Mutations in a nanobody against a bacterial EIIA protein

The target is the bacterial PTS system lactose-specific EIIA component.

Target sequence: MESIEKAAFQIISSAGDALSMMFEALKLSRNGNFDDAEELIKKSDSLLLEAHKAQTTLIIEESQGNKSEYSILMVHAQDHIMNAMLAKPLISELINLYRMIYQK

Starting nanobody, numbered sequentially along the chain: QLQLVESGGGLVQAGGSMRLSCAASGSISLNVMGWHRQAPGKQRELVAAIYRDLTLYDDSVKGRFTISRDNTKNTVYLQMNSLKVEDTAVYYCARFYAANVFEADYWGQGTQVTVSS

In silico complex, binder last:
Amino acid sequence: MESIEKAAFQIISSAGDALSMMFEALKLSRNGNFDDAEELIKKSDSLLLEAHKAQTTLIIEESQGNKSEYSILMVHAQDHIMNAMLAKPLISELINLYRMIYQK
Amino acid sequence: QLQLVESGGGLVQAGGSMRLSCAASGSISLNVMGWHRQAPGKQRELVAAIYRDLTLYDDSVKGRFTISRDNTKNTVYLQMNSLKVEDTAVYYCARFYAANVFEADYWGQGTQVTVSS
């Protein structure tokens, strides 16, 4: 049964790429490239939404007693989502701060 | 745009080994990369995928194939051991949009692997 492994792979890669795009958008904003930063933020939102969808489907379908390895893999995947969810409002505020600085 | 060029294919006896390489024209360090294969008359199917250090394998190749990459060379490898006639296919290197490991946005042109009995 590989569906849990595929779902975890999808969650980790989508959330990880979303987080990476958010940090790149912050970097672009630091340099004044706000249009490019906004485009990256939109892409990261889409990736995080896909990670949430995969996580929700997996949790609903995996109520049976699975091996602890599957449980540990799921916790690891959730850590990636949680990191991205925390980063999103922080990076958004930092981008807003850079916008204010460039308006001065 | 990203270009992917596969190499290393050819003819090999059953039970043998072969290593495929996929050279990318740009950085792949933050991408999901992988290998698909298409046997004659069949649909293209995922063989292996890699994201950073996380790997995923199709059950038919698990334990026999190993995907790896060298980000300094922008290259993805597929080490194929204990080859079977059923592994005969065109092998494609792909970059995937991370939201769907079945939906590649860049494909190589493919390299033929033929396993003879």
């Amino acid at each position: 049964m590989e569906s849990i492994e595929k779902a975890a792979f999808q969650i980790i890669s989508s959330a990880g790429d979303a987080l990476s795009m958010m940090f790149e958008a912050l970097k672009l904003s630091r340099n004044g490239n706000f249009d490019d930063a906004e485009e990256l933020i939109k892409k990261s939102d889409s990736l995080l939404l896909e990670a949430h969808k995969a996580q929700t489907t997996l949790i609903i379908e995996e109520s049976q007693g699975n091996k602890s390895e599957y449980s540990i893999l799921m916790v690891h995947a959730q850590d990636h989502i949680m990191n991205a969810m925390l980063a999103k409002p922080l990076i958004s505020e930092l981008i807003n701060l850079y916008r204010m600085i460039y308006q001065k | 745009q990203l270009q992917l060029v596969e190499s290393g294919g050819g003819l090999v006896q059953a039970g043998g080994s072969m290593r495929l390489s996929c050279a990318a024209s740009g950085s792949i360090s933050l991408n999901v990369m992988g290998w698909h294969r298409q046997a004659p008359g069949k649909q293209r199917e995922l063989v292996a995928a890699i994201y950073r250090d996380l790997t995923l394998y199709d059950d038919s190749v698990k334990g026999r194939f190993t995907i790896s990459r060298d980000n300094t060379k922008n290259t993805v490898y597929l080490q194929m051991n204990s080859l079977k006639v059923e592994d005969t296919a065109v092998y494609y290197c792909a970059r995937f949009y991370a939201a769907n490991v079945f939906e590649a946005d860049y494909w190589g042109q493919g390299t033929q692997v033929t396993v003879s009995s």

All structures here are computer models, and every effect on binding is predicted from them rather than measured.

In round 1, Y51V, L54I and A98L together loosen the binder's predicted hold on the target. In the parent sequence, the best design so far, CDR2 residues Y51 and L54 rest against target F9 and I12, while A98 in CDR3 lies against target D17 and L47. The variant cannot be placed reliably. Losing the aromatic ring or crowding position 98 could be responsible, but the effects cannot be separated.

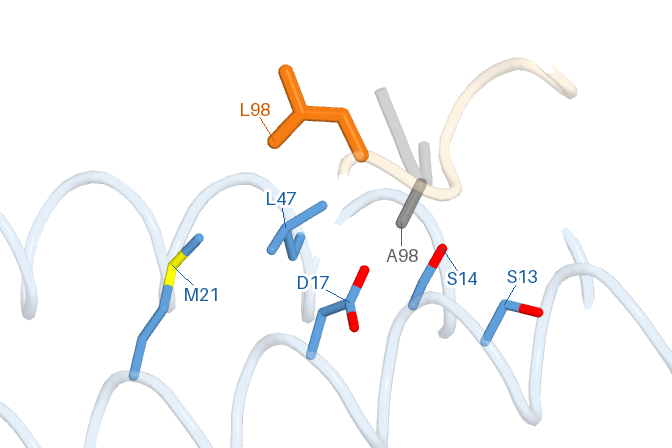
A98L near target S14, D17 and L47, with the old side chain gray, the new one orange and target residues blue. Throughout, dashed lines are the polar contacts of just the one model drawn; some don't hold up in repeat predictions, and the text doesn't count them.

The A98N variant of round 2 keeps its predicted affinity. Alanine makes a backbone hydrogen bond to target S14, whereas asparagine only grazes target D17, and binder V101 loses its backbone hydrogen bond to target Q10. The thinner contacts do not explain the even result, and without a gain the mutation is not carried forward.

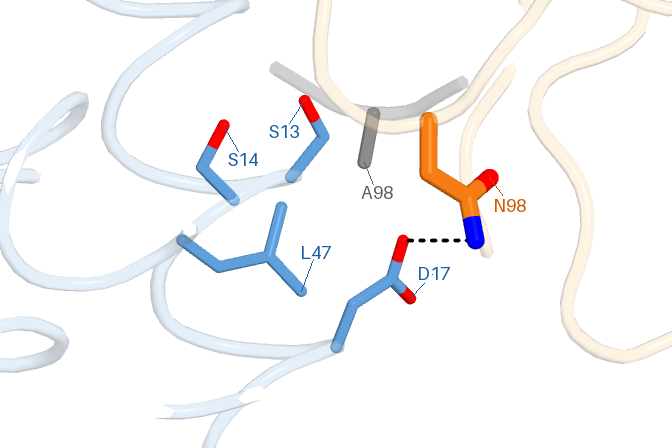
A98N beside target S13, S14, D17 and L47.

With Y51K, L54N and L56H in round 3, predicted recognition of the target is poorer than in the parent sequence. The original CDR2 side chains all pack against target F9. No dependable pose emerges, but charged or polar replacements plausibly make a worse cover for that hydrophobic ring.

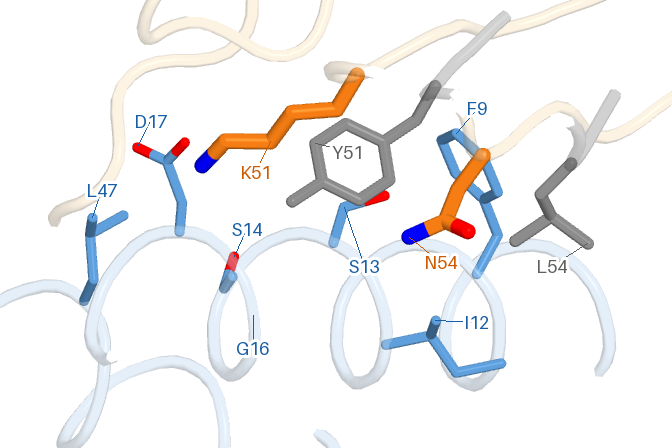
Y51K and L54N near target F9, I12 and S13.

After A99L in round 4, the binder is expected to match the parent sequence in affinity. In CDR3, A99 hydrogen-bonds to target Q10 through its backbone, which leucine could also do, although the variant's placement is uncertain. Alanine stays.

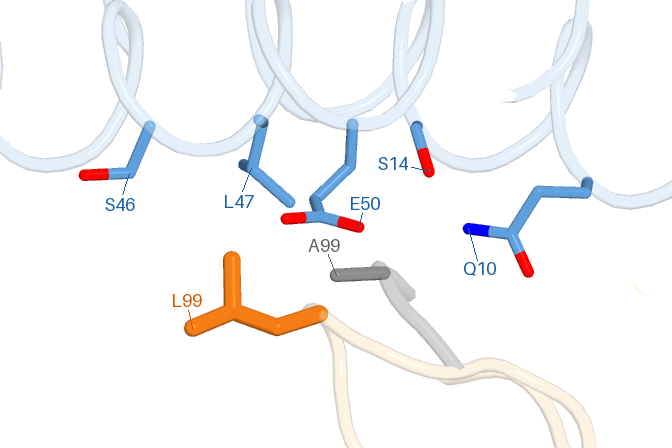
A99L with target Q10, L47 and E50.

Round 5 combines Y57E, D58L and Y97W, which leave the modelled hold looser. Neither Y57 and D58 in CDR2 nor Y97 in CDR3 touches the target steadily, and the variant has no reliable pose, so contacts cannot account for the loss.

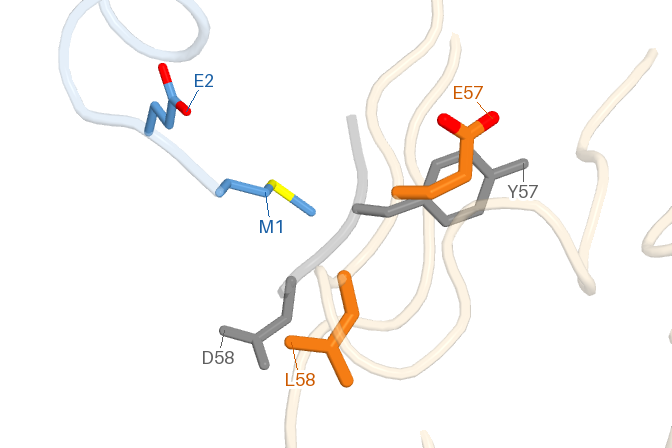
Y57E and D58L with target M1 and E2.

The L54F variant of round 6 retains its computed affinity. Like leucine, phenylalanine meets target F9 and I12, and it also reaches target L73. The added hydrophobic contact brings no evident benefit, so the parent sequence stands.

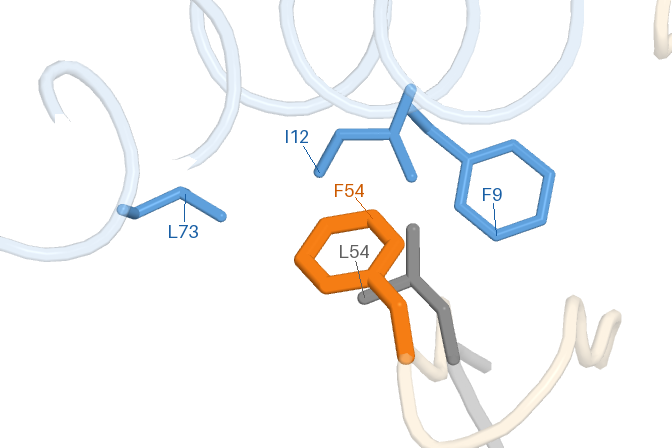
L54F beside target F9, I12 and L73.

In the L54W variant of round 7, predicted recognition equals that of the parent sequence. Tryptophan stays against target I12 but trades target F9 for H76. Position 54 appears to accept bulk without rewarding it, and the mutation is set aside.

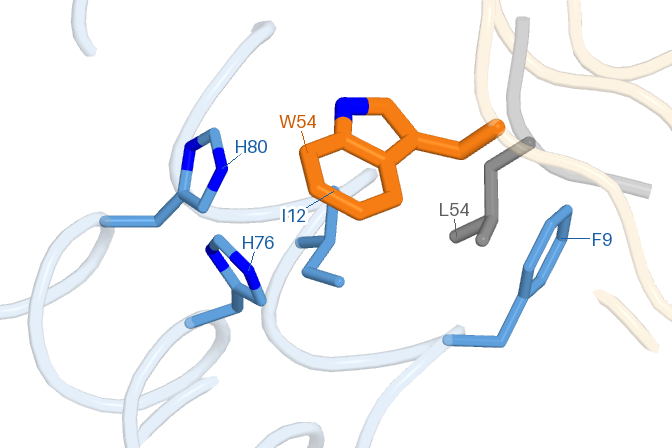
L54W among target F9, I12, H76 and H80.

Following F102L in round 8, computed affinity is level with the parent sequence, which is retained. F102 in CDR3 lies against target K6. Leucine's position is unresolved, but either residue offers only a nonpolar surface to a side chain that ends in a positive charge.

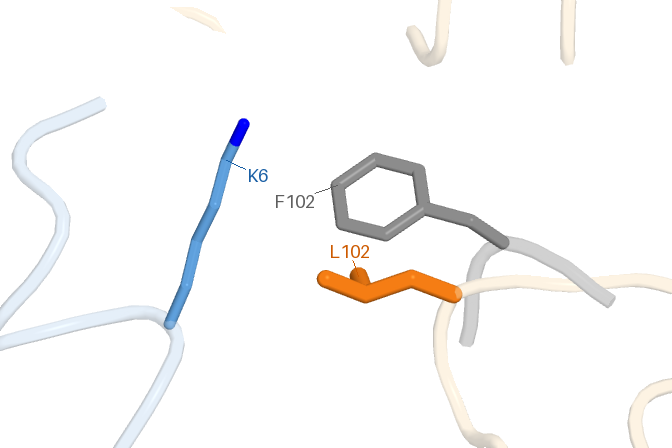
F102L next to target K6.

In round 9, D58Y, A98T and A99N weaken the predicted hold. Binder D58 has no steady partner, while A98 and A99 make backbone hydrogen bonds to target S14 and Q10, respectively. Larger side chains might disturb this stretch of CDR3, but without a trustworthy pose the cause remains open.

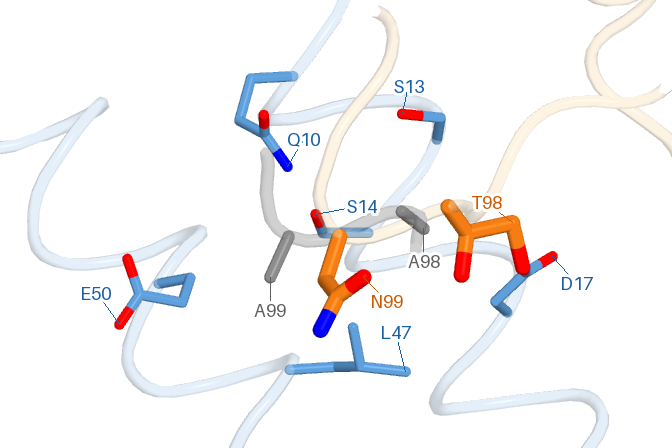
A98T and A99N near target Q10, S14 and D17.

The variant of round 10, carrying L54T, Y97S and A98S, gains predicted affinity and becomes the parent sequence. T54 preserves the packing against target F9 and I12, and position 97 still makes no steady contact. S98 gives up target L47 but keeps the backbone bond to target S14, adds another to Q10, and hydrogen-bonds to D17. A small hydroxyl-bearing side chain suits a neighbouring carboxylate and may contribute, though no variant isolates it. The gain comes even as binder D59 approaches the similarly charged target E5.

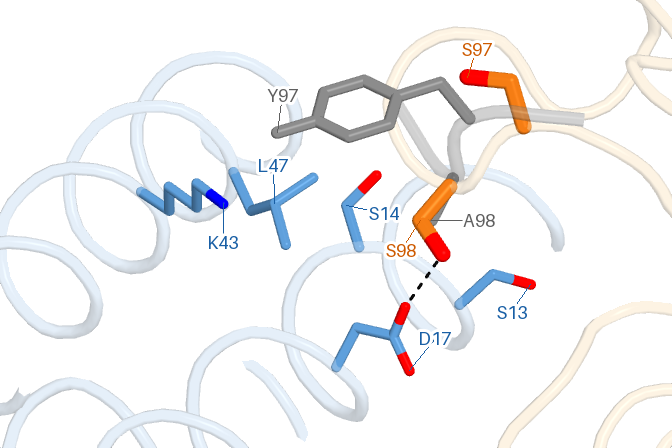
A98S and Y97S with target S13, S14, D17 and L47.

With F96L in round 11, modelled recognition improves over the parent sequence, and leucine is carried forward. Neither residue at this CDR3 position touches the target consistently, so contacts do not explain the gain. An indirect effect on the shape of the loop is possible.

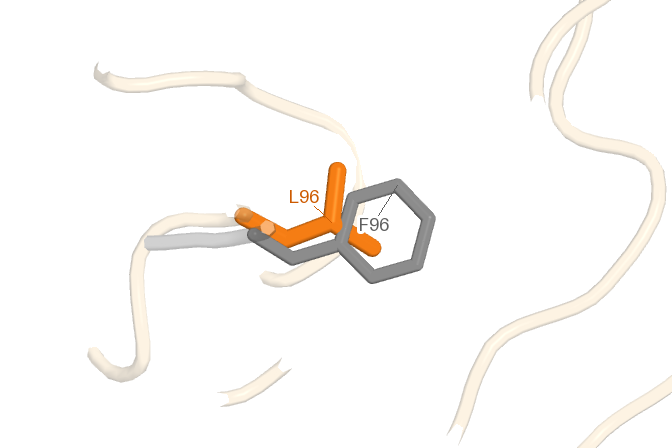
F96L, with no target residue close enough to be drawn.

After F102D in round 12, the binder shows a predicted gain in affinity, and the mutation joins the parent sequence. Where phenylalanine merely packs against target K6, aspartate forms a salt bridge with it. Since leucine made no difference here in an earlier background, the complementary charge is a likelier cause than removal of the ring.

The surrounding contacts shift as well. Binder S98 gains packing and a backbone hydrogen bond with target S13, plus a backbone-to-backbone bond with target S14. Meanwhile, binder S98 and A99 lose their backbone bonds to target Q10, and binder T54 parts from target I12.

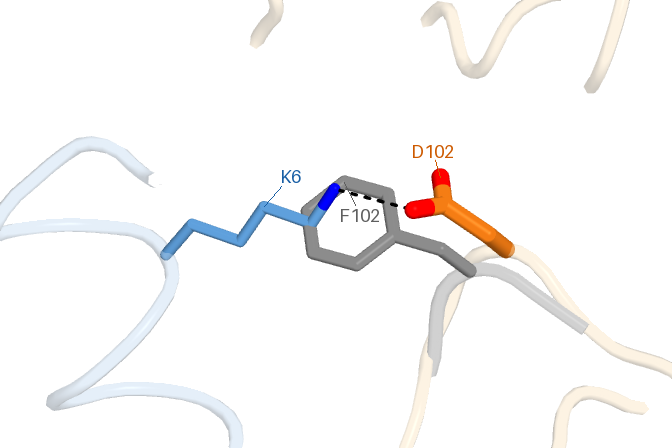
F102D next to target K6.

In round 13, L56W leaves the computed hold looser than that of the parent sequence. Leucine and tryptophan at this CDR2 position both contact target E5, K6 and F9. Farther away, binder S98 loses its backbone-to-backbone bond with target S14, and binder A99 leaves target E50 while regaining its bond to target Q10. The bulky indole may shift how the binder sits, at a cost to CDR3. Leucine stays.

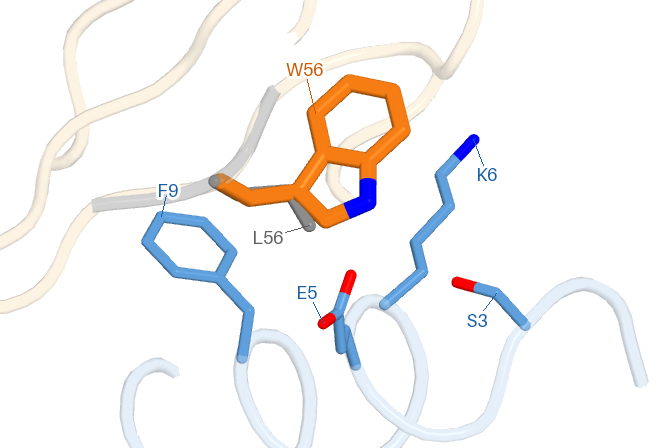
L56W beside target E5, K6 and F9.

The N100G variant of round 14 loses predicted affinity and is dropped. This CDR3 position only brushes target Q10 before and after, so its contacts offer no explanation. Glycine allows the backbone more freedom, which could make the bound loop shape costlier to adopt.

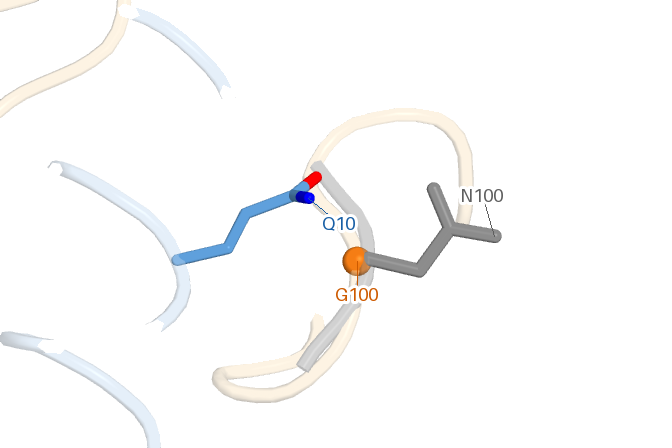
N100G near target Q10.

With L56W, N100H and V101Q in round 15, predicted recognition is far poorer than in the parent sequence. Binder V101 normally nestles against target K6, F9 and Q10, with a backbone hydrogen bond to Q10, and the variant has no credible pose. L56W is already unfavorable alone. A longer, polar glutamine in place of valine may add to the damage, but its share cannot be separated from that of N100H.

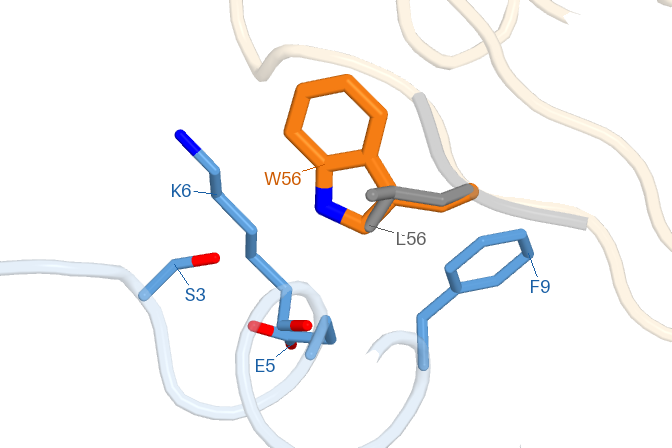
L56W near target E5, K6 and F9, with the variant laid onto the pose of the parent sequence.

After T55Q in round 16, expected affinity is on a par with the parent sequence. Threonine and glutamine in this part of CDR2 both only skim target F9, which suggests that the extra length finds nothing useful to engage. Threonine is retained.

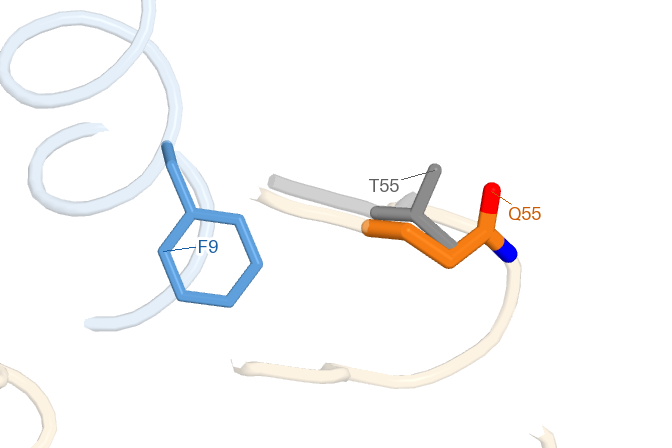
T55Q near target F9.

In round 17, A99H leaves the predicted hold as it was. Alanine rests against target E50, whereas histidine meets target L47. As with the earlier leucine, a larger residue seems to be accommodated without advantage, and the parent sequence is unchanged.

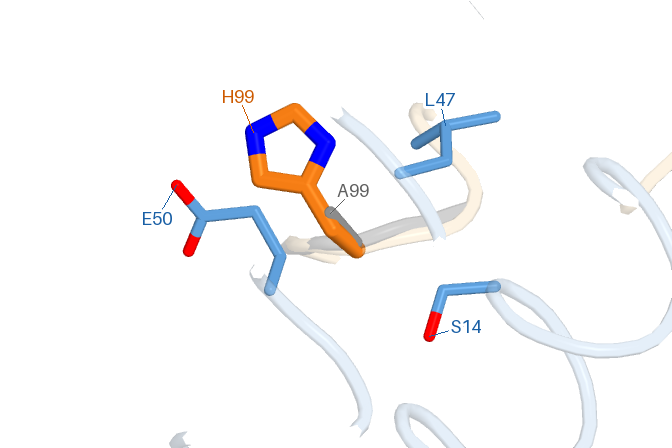
A99H with target S14, L47 and E50.

The S98D variant of round 18 loses computed affinity. Aspartate retains backbone hydrogen bonds to target S13 and S14, but it replaces serine's hydrogen bond to target D17 with a negative charge close to that carboxylate. Repulsion is a likely cause, consistent with the tolerance of uncharged asparagine here in the starting design. Serine stays.

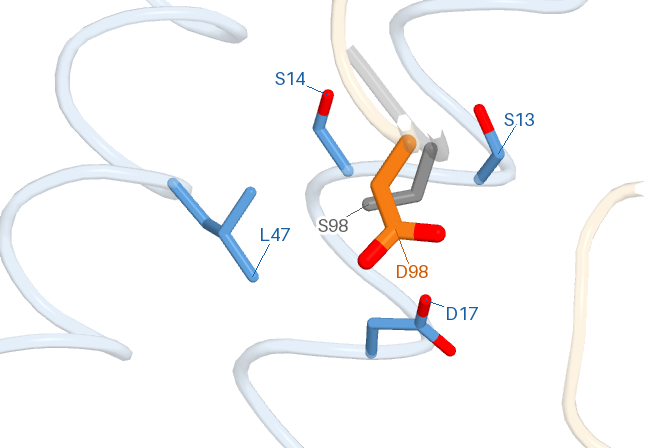
S98D beside target S13, S14 and D17.

The best design overall is the parent sequence established in round 12, which carries L54T, F96L, Y97S, A98S and F102D. It is predicted to bind far better than the start, and its interface is modelled with moderate confidence.

Final sequence: QLQLVESGGGLVQAGGSMRLSCAASGSISLNVMGWHRQAPGKQRELVAAIYRDTTLYDDSVKGRFTISRDNTKNTVYLQMNSLKVEDTAVYYCARLSSANVDEADYWGQGTQVTVSS

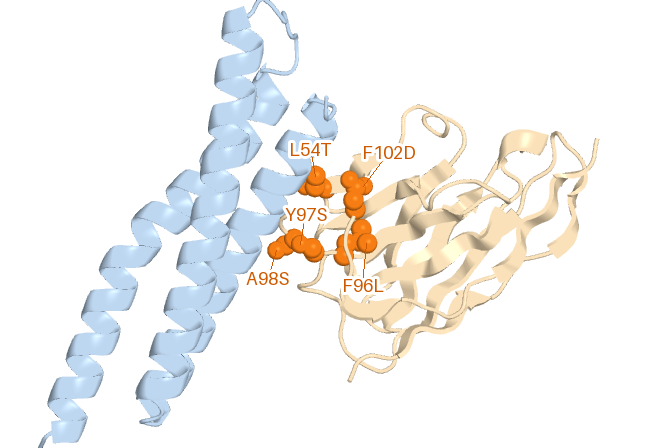
The whole final complex, with the target pale blue, the binder pale orange and side chains that differ from the start as orange spheres.

The predictions favor a binder that covers target F9 with a largely hydrophobic surface, supplied here by V32, A49, Y51, T54, L56 and V101. They support leucine at binder position 56 and, from combined mutations only, keeping Y51 and V101. Around this patch, the favored design pairs polar groups: binder D102 with target K6, the unvaried framework K62 with target E5, and the small hydroxyl-bearing S98 with target D17. Leucine at binder position 96 and asparagine at 100 are also preferred, despite little or no direct contact.

Binder positions 54, 55 and 99 accept larger side chains with no predicted reward. The models advise against tryptophan at 56, a negative charge at 98, glycine at 100, and making the CDR2 face over target F9 broadly polar.